The target is a DUF4258 domain-containing protein.

Target sequence: MIVESIRLRRKIKEKIETKHSITLIEIEKVLLENNPKFRKAKDCFIGMGLWKRHLTIFFNYNAKVKEAGIITAYPSSKWQIKLYKQMK

Starting nanobody, numbered sequentially along the chain: QVQLVQSGGGLVQAGGSLRLSCAASVRIDRFPFVGWYRQAPGKQRELVADINSDGDPFYADSGKGRFTISRDNAKNTVYLQMNRLKPEDTAVYYCHAMPPLDPPKDAWGQGTQVTVSS

Structure prediction before any mutation:
């Protein structure tokens, strides 16, 4: 999977900035640039990766334009970091 | 709060098999992270196998080809079938789940000892 752009709606942006101090720049750096690992879930995809901190990002994927529509994001738990490190 | 109750485990000779079970107090079919970790004496806890909400497994190299993770959504239970066991598989095995909450909180089973004798 390759992500080329991020869609971040205002309500979701405000929520994740308030709860976790996560910005669009952090999401872009993790999903577009810094060796992200992807996992399919029932109704969405999950991206994990490290920029300044390790993030877990839930998103809907539009394969036609390679766009990730952000559902939520939060700092990864240490167990998600261990899973990320073991993924190829 | 998610509670995970493990069963199975025990003493087995090398080459033998065991099945570990982990029953959840809630539905786990939508959990993005459900799996098994293990911790040998003096070592850090490491991933063994994990299964996503679509039922796709991931295996650490240590058990690949010998271990099978599965789940029964009707029973809210996750299984680890361990075949061709080696003394190196001796550890405490922990069930792990992470609900799709924000922020998520890891849930752990109580641990079960697996001992493989040569």
């Amino acid at each position: 999977m390759i992500v080329e752009s991020i869609r971040l709606r205002r309500k979701i942006k405000e929520k994740i900035e308030t709860k976790h101090s996560i910005t669009l720049i952090e999401i872009e750096k993790v999903l577009l640039e810094n060796n992200p690992k992807f996992r399919k879930a029932k109704d969405c995809f999950i991206g994990m990766g490290l920029w300044k901190r390790h993030l877990t990002i839930f998103f809907n994927y539009n394969a036609k334009v390679k766009e990730a529509g952000i559902i939520t994001a939060y700092p990864s738990s240490k167990w998600q970091i261990k899973l990320y490190k073991q993924m190829k | 709060q998610v509670q995970l109750v493990q069963s199975g485990g025990g003493l087995v000779q090398a080459g033998g098999s065991l099945r570990l079970s982990c029953a959840a107090s809630v539905r786990i079919d939508r959990f993005p992270f459900v799996g098994w970790y293990r911790q040998a004496p003096g070592k850090q806890r490491e991933l063994v196998a994990d299964i996503n909400s679509d039922g796709d497994p991931f295996y650490a190299d240590s058990g690949k080809g010998r271990f099978t993770i599965s789940r029964d959504n009707a029973k809210n239970t996750v299984y680890l079938q361990m075949n061709r066991l080696k003394p190196e598989d001796t550890a405490v095995y922990y069930c792990h789940a992470m609900p799709p909450l924000d922020p998520p909180k890891d849930a752990w089973g109580q641990g079960t000892q697996v001992t493989v004798s040569s």

All structures and outcomes here are computed predictions, and none has been measured.

## Step 1: Ser53Lys

Ser53Lys in the binder is predicted to weaken binding. In CDR2, Ser53 hydrogen-bonds to the backbone of target Lys42, whereas the variant has no reliable pose. A long, positive side chain may be unwelcome beside that lysine. The starting design remains the parent.

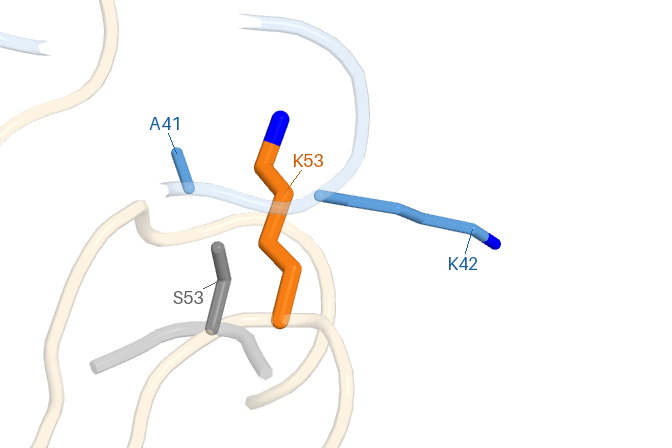
Ser53Lys beside target Ala41 and Lys42, with the old side chain gray, the new one orange and target residues blue. These views use one predicted model apiece and draw its polar contacts as dashes; a bond that most other predictions lack is treated as absent in the text.

## Step 2: Phe33Gln/Asp54Asn/Pro104Leu

The prediction for Phe33Gln/Asp54Asn/Pro104Leu is reduced affinity, so it is dropped. In the parent, CDR1's Phe33 rests against target Arg39, Ile46, Met48, Gln80 and Leu83, Asp54 forms a salt bridge with target Lys40, and CDR3's Pro104 meets target Tyr74. The variant cannot be placed confidently. Losing either hydrophobic packing or a charge pair could be responsible.

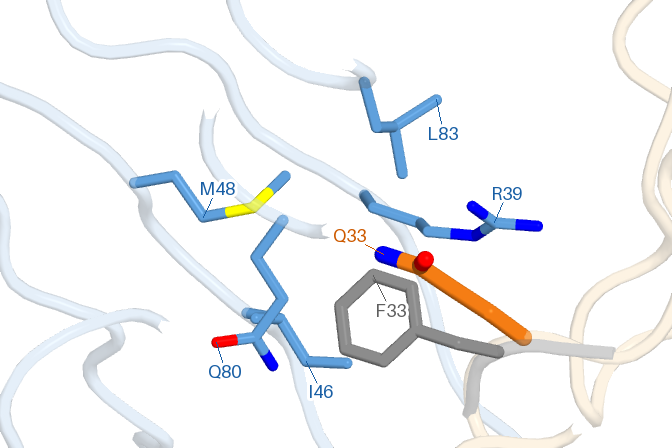
Phe33Gln overlaid on the parent's pose, with target Arg39, Ile46, Met48, Gln80 and Leu83.

## Step 3: Phe33Tyr/Ser53Thr/Asp54Phe

The Phe33Tyr/Ser53Thr/Asp54Phe variant is predicted to bind less tightly than the parent, which stays. Tyrosine brings a hydroxyl to a largely hydrophobic patch, threonine adds a methyl near target Lys42, and phenylalanine cannot pair with target Lys40. No dependable pose emerges to separate these effects.

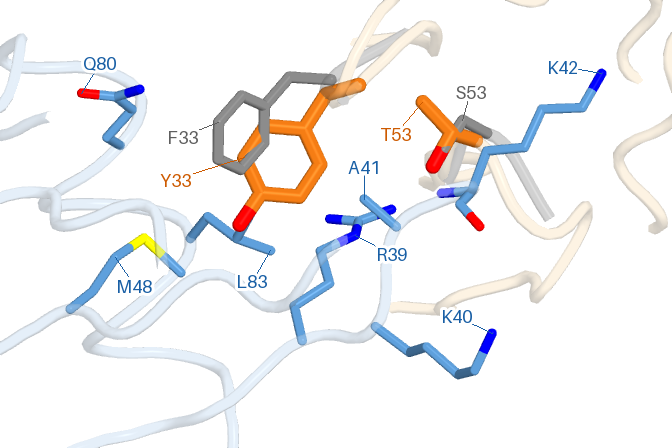
Phe33Tyr and Ser53Thr overlaid on the parent's pose, near target Arg39, Lys42, Met48 and Leu83.

## Step 4: Arg30Lys/Phe58Thr

Per the model, Arg30Lys/Phe58Thr probably lowers affinity, and it is discarded. The parent's Arg30 in CDR1 pairs with target Asp43, while its Phe58 in CDR2 lies against target Leu83, Gln86 and Met87. The variant's pose is uncertain. Lysine keeps the charge, but polar threonine may be a poor partner for leucine and methionine.

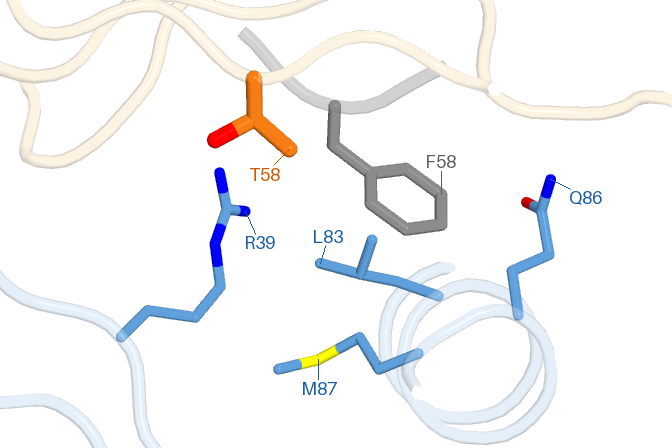
Phe58Thr with target Arg39, Leu83, Gln86 and Met87.

## Step 5: Pro32Tyr/Phe58Ile/Asp102Leu

Pro32Tyr/Phe58Ile/Asp102Leu is predicted to leave binding about as it is, and the parent stays. The pose shifts. Tyr32 keeps proline's contact with target Phe58 and trades target Ile46 for Ala41 and Lys42. Ile58 leaves the target helix for Arg39. In CDR3, Leu102 gives up aspartate's polar bonds to target Lys15, Lys19, His20 and Thr72 and settles against target Phe58. New packing may offset those losses.

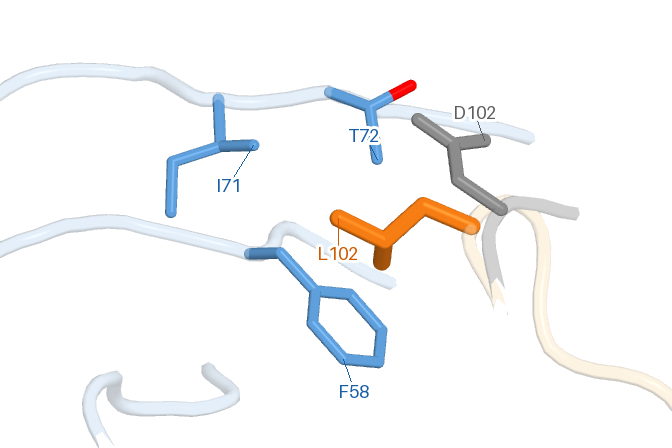
Asp102Leu, with the parent overlaid on the new pose, near target Phe58, Ile71 and Thr72.

## Step 6: Pro32Phe

Pro32Phe comes out as affinity-neutral in the prediction and is not kept. The ring touches target Ala41 and Phe58, where proline touched Ile46 and Phe58. As in step 5, the binder shifts: its Leu47 gains a backbone hydrogen bond to target Gln86, while its Phe33 loses target Met48 and Gln80. An aromatic ring here seems to rearrange contacts without net benefit.

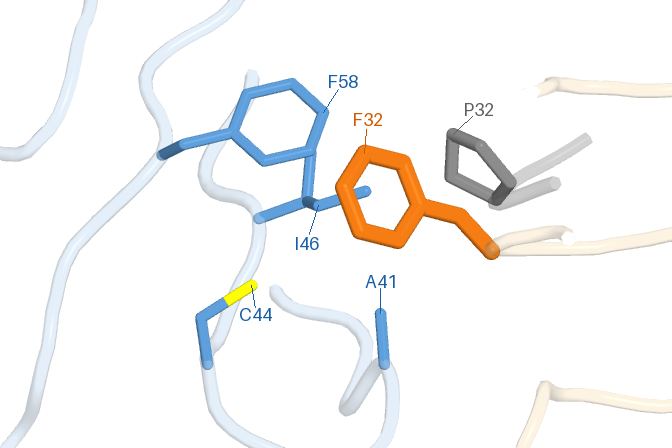
Pro32Phe with target Ala41, Cys44, Ile46 and Phe58.

## Step 7: Phe58Val

The Phe58Val variant is expected to bind far more tightly than the parent, and replaces it. Valine still touches target Leu83, Gln86 and Met87. Binder Asp50 and Ala60 now reach target Leu83 and Gln86, respectively, and binder Pro32 gains a backbone hydrogen bond to target Arg39, though Asp102 loses target Lys15. A compact hydrophobic side chain plausibly lets its neighbors settle closer. Threonine is similar in size but polar, and isoleucine is larger, although neither was tried alone.

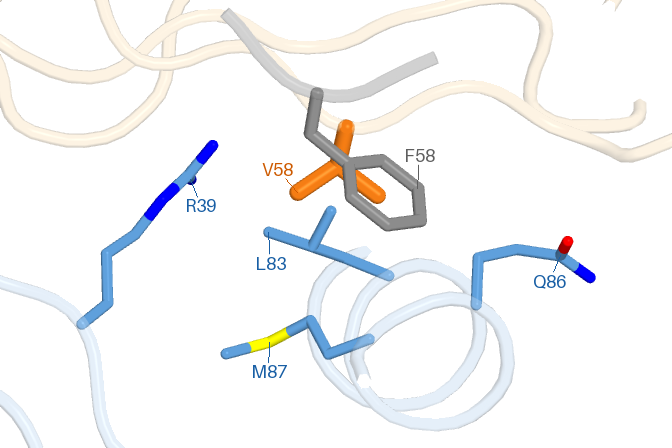
Phe58Val with target Arg39, Leu83, Gln86 and Met87.

## Step 8: Asp56Ser

Per the model, Asp56Ser probably boosts affinity, and it is carried forward. Both side chains only graze target Arg39 from CDR2, and binder Arg45 loses a backbone hydrogen bond to target Lys82. These contacts do not explain the gain.

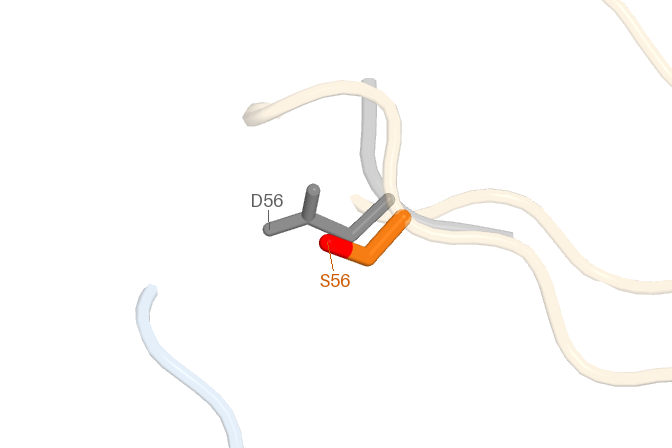
Asp56Ser, with no target residue close enough to draw.

## Step 9: Met98Glu/Pro100Gly/Leu101Thr

Met98Glu/Pro100Gly/Leu101Thr in CDR3 is predicted to strengthen binding and joins the parent. Glu98 retains methionine's packing against target Gln80 and adds hydrogen bonds to Ser77 and Gln80, polar partners that suit a carboxylate. Binder positions 100 and 101 remain peripheral. Elsewhere, binder His96 meets target Trp79, and Arg45 regains its bond to target Lys82. Glu98 is the likeliest contributor, but it is not tested alone.

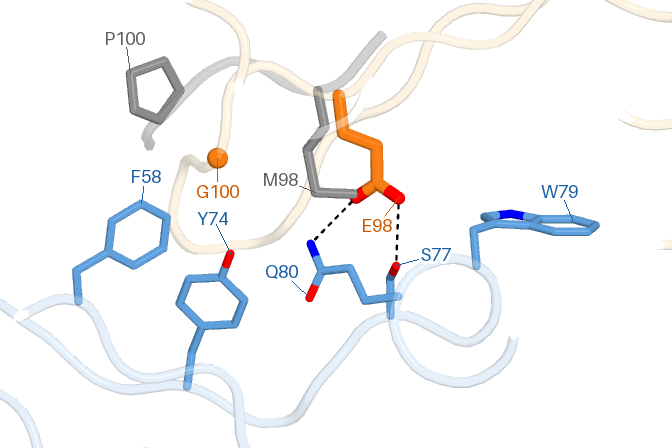
Met98Glu and Pro100Gly with target Phe58, Tyr74, Ser77, Trp79 and Gln80.

## Step 10: Val58Phe/Pro104Asp

The prediction for Val58Phe/Pro104Asp is sharply reduced affinity, so the parent stands. The bulky ring returns beside target Leu83, Gln86 and Met87, and a charge replaces the proline lying against target Tyr74 and Ser77. No trustworthy pose results. The loss fits step 7, though Asp104 may contribute.

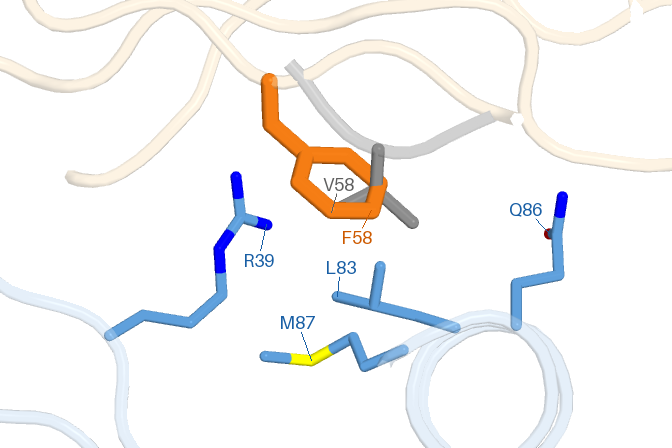
Val58Phe with target Arg39, Leu83, Gln86 and Met87.

## Step 11: Tyr59Leu

The Tyr59Leu variant is expected to bind about as well as the parent and is not adopted. Either residue just brushes target Gln86, suggesting that this CDR2 side chain contributes little.

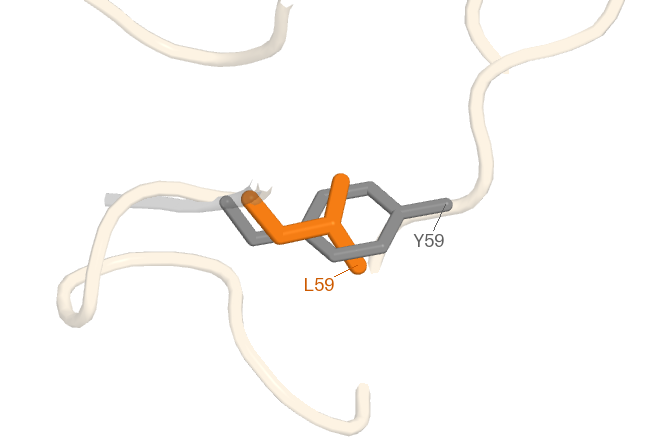
Tyr59Leu, with no target residue near enough to show.

## Step 12: Glu98Gln/Asp106Glu

Per the model, Glu98Gln/Asp106Glu probably lowers affinity, and it is set aside. Gln98 keeps the hydrogen bond to target Ser77 but loses the one to Gln80, while Glu106 in CDR3 preserves aspartate's bond to target Trp79. A neutral amide may be a weaker acceptor here, although the longer Glu106 could also disturb the loop.

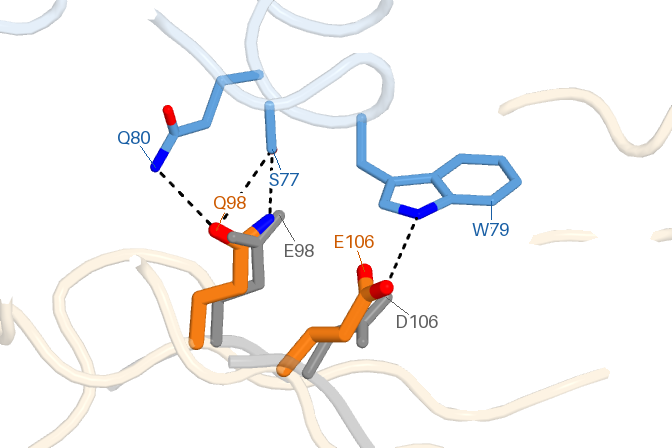
Glu98Gln and Asp106Glu with target Ser77, Trp79 and Gln80.

## Step 13: Ser53Trp/Glu98Asp/Pro104Leu

Ser53Trp/Glu98Asp/Pro104Leu is predicted to weaken binding and is not kept. Trp53 replaces serine's hydrogen bond with packing along target Lys40, Ala41 and Lys42. Asp98 loses glutamate's hydrogen bonds and scarcely reaches target Gln80, presumably because it is shorter. Leu104 lets go of target Tyr74 and Ser77. The added packing apparently cannot cover these losses.

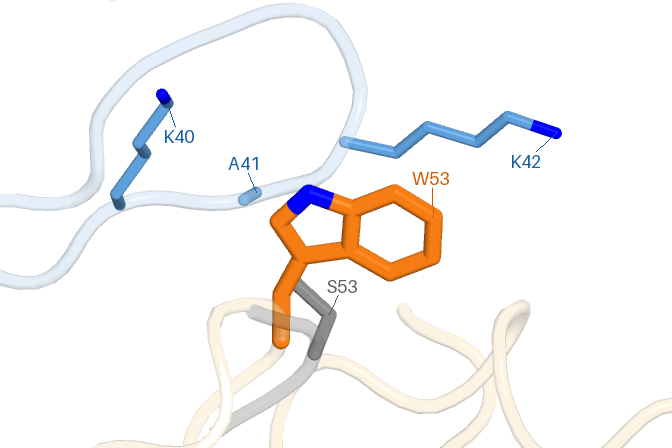
Ser53Trp with target Lys40, Ala41 and Lys42.

## Step 14: Val58Phe/Thr101Leu/Asp106Glu

Val58Phe/Thr101Leu/Asp106Glu is computed to be strongly affinity-reducing, so the parent stays. The parent's Thr101 hardly meets target Tyr74, and its Asp106 bonds to target Trp79, as glutamate could in step 12. With no reliable pose to inspect, suspicion falls mainly on the ring restored beside target Leu83 and Met87.

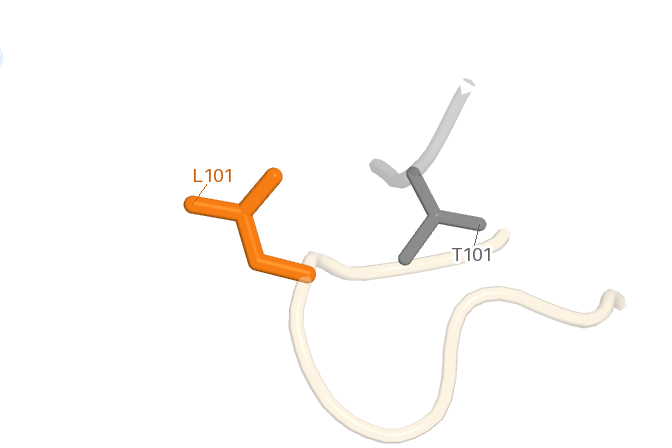
Thr101Leu overlaid on the parent's pose, with no target residue close enough to draw.

## Step 15: Pro32Tyr/Asn52Thr/Asp102Glu

The Pro32Tyr/Asn52Thr/Asp102Glu variant is predicted to bind far less tightly than the parent and is dropped. In the parent, Pro32 touches target Arg39, Ile46 and Phe58, and CDR2's Asn52 hydrogen-bonds to the backbone of target Lys40. Asp102 forms a salt bridge with target Lys19 and a hydrogen bond with His20. Such bonds depend on side-chain reach, but the variant's uncertain pose leaves the cause open.

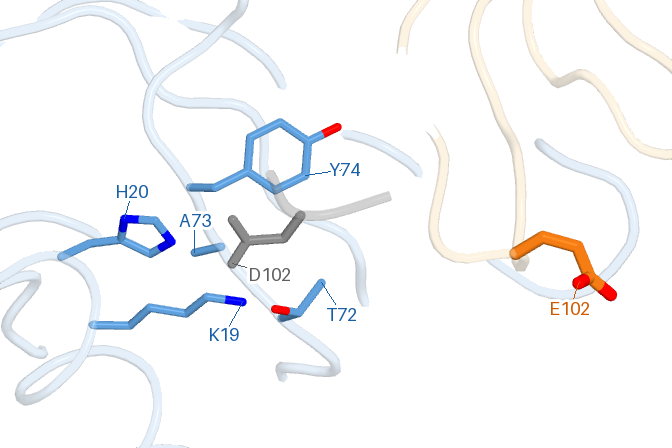
Asp102Glu overlaid on the parent's pose, with target Lys19, His20, Thr72, Ala73 and Tyr74.

## Step 16: Arg30Ser/Pro99Ser

Per the model, Arg30Ser/Pro99Ser probably boosts affinity, and it becomes the parent. Ser30 gives up arginine's packing against target Lys42 and its salt bridge with Asp43. In CDR3, Ser99 lightly touches target Tyr74 and Gln80, where proline had no lasting contact. The contacts offer no clear reason for the gain, but that salt bridge appears dispensable.

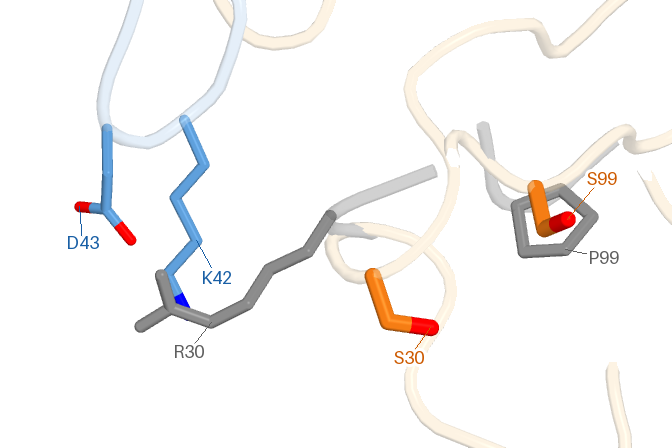
Arg30Ser and Pro99Ser with target Lys42 and Asp43.

## Step 17: Pro32His/Gly100Ile/Asp106Glu

Pro32His/Gly100Ile/Asp106Glu is predicted to weaken binding greatly and is discarded. His32 trades target Phe58 for Ala41, Ile46 and a backbone hydrogen bond to Arg39. Ile100 packs against target Phe58, which glycine only skimmed, and Glu106 keeps the bond to target Trp79. Binder Asp29 loses a salt bridge with target Lys42. The added bulk may strain the loops, though the contacts hardly explain so large a loss.

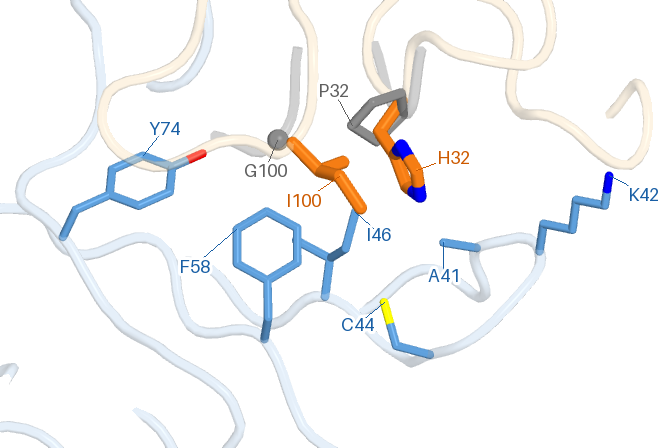
Pro32His and Gly100Ile with target Ala41, Lys42, Ile46, Phe58 and Tyr74.

## What the predictions favor

The best design comes from step 16 and carries Arg30Ser/Asp56Ser/Phe58Val/Met98Glu/Pro99Ser/Pro100Gly/Leu101Thr. It has a confidently modelled interface and is predicted to bind far better than the starting nanobody.

Final sequence: QVQLVQSGGGLVQAGGSLRLSCAASVRIDSFPFVGWYRQAPGKQRELVADINSDGSPVYADSGKGRFTISRDNAKNTVYLQMNRLKPEDTAVYYCHAESGTDPPKDAWGQGTQVTVSS

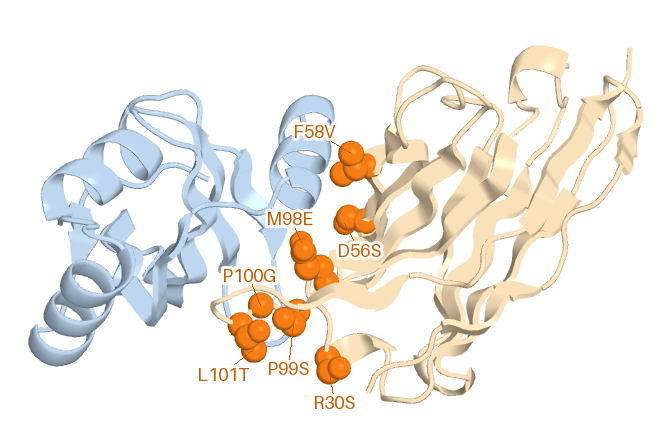
The final complex, with the target pale blue, the binder pale orange and the side chains that differ from the start as orange spheres.

The predictions favor a compact hydrophobic residue at binder position 58, against target Leu83, Gln86 and Met87. Valine there is the best-supported gain. Serine is preferred to aspartate at binder position 56, and glutamate at 98 appears to have the reach and charge for target Ser77 and Gln80.

Other preferences are inferred from retained contacts. Binder Phe33 covers the hydrophobic patch around target Ile46, Met48 and Leu83, and Pro104 rests on target Tyr74. Framework residues Tyr37, Arg45 and Trp108, never edited, surround target Trp79. Small polar Asn52 and Ser53 bond to the target backbone around Lys40 and Lys42, while acidic Asp29, Asp50 and Asp102 pair with target Lys42, Arg39 and Lys19, respectively.

In the binder, the predictions argue against phenylalanine at 58 and lysine at 53, and an aromatic ring at 32 brings no gain. Replacing Phe33 or Pro104, shortening or neutralizing Glu98, and lengthening Asp106 also look unfavorable, although each was tried only alongside other edits.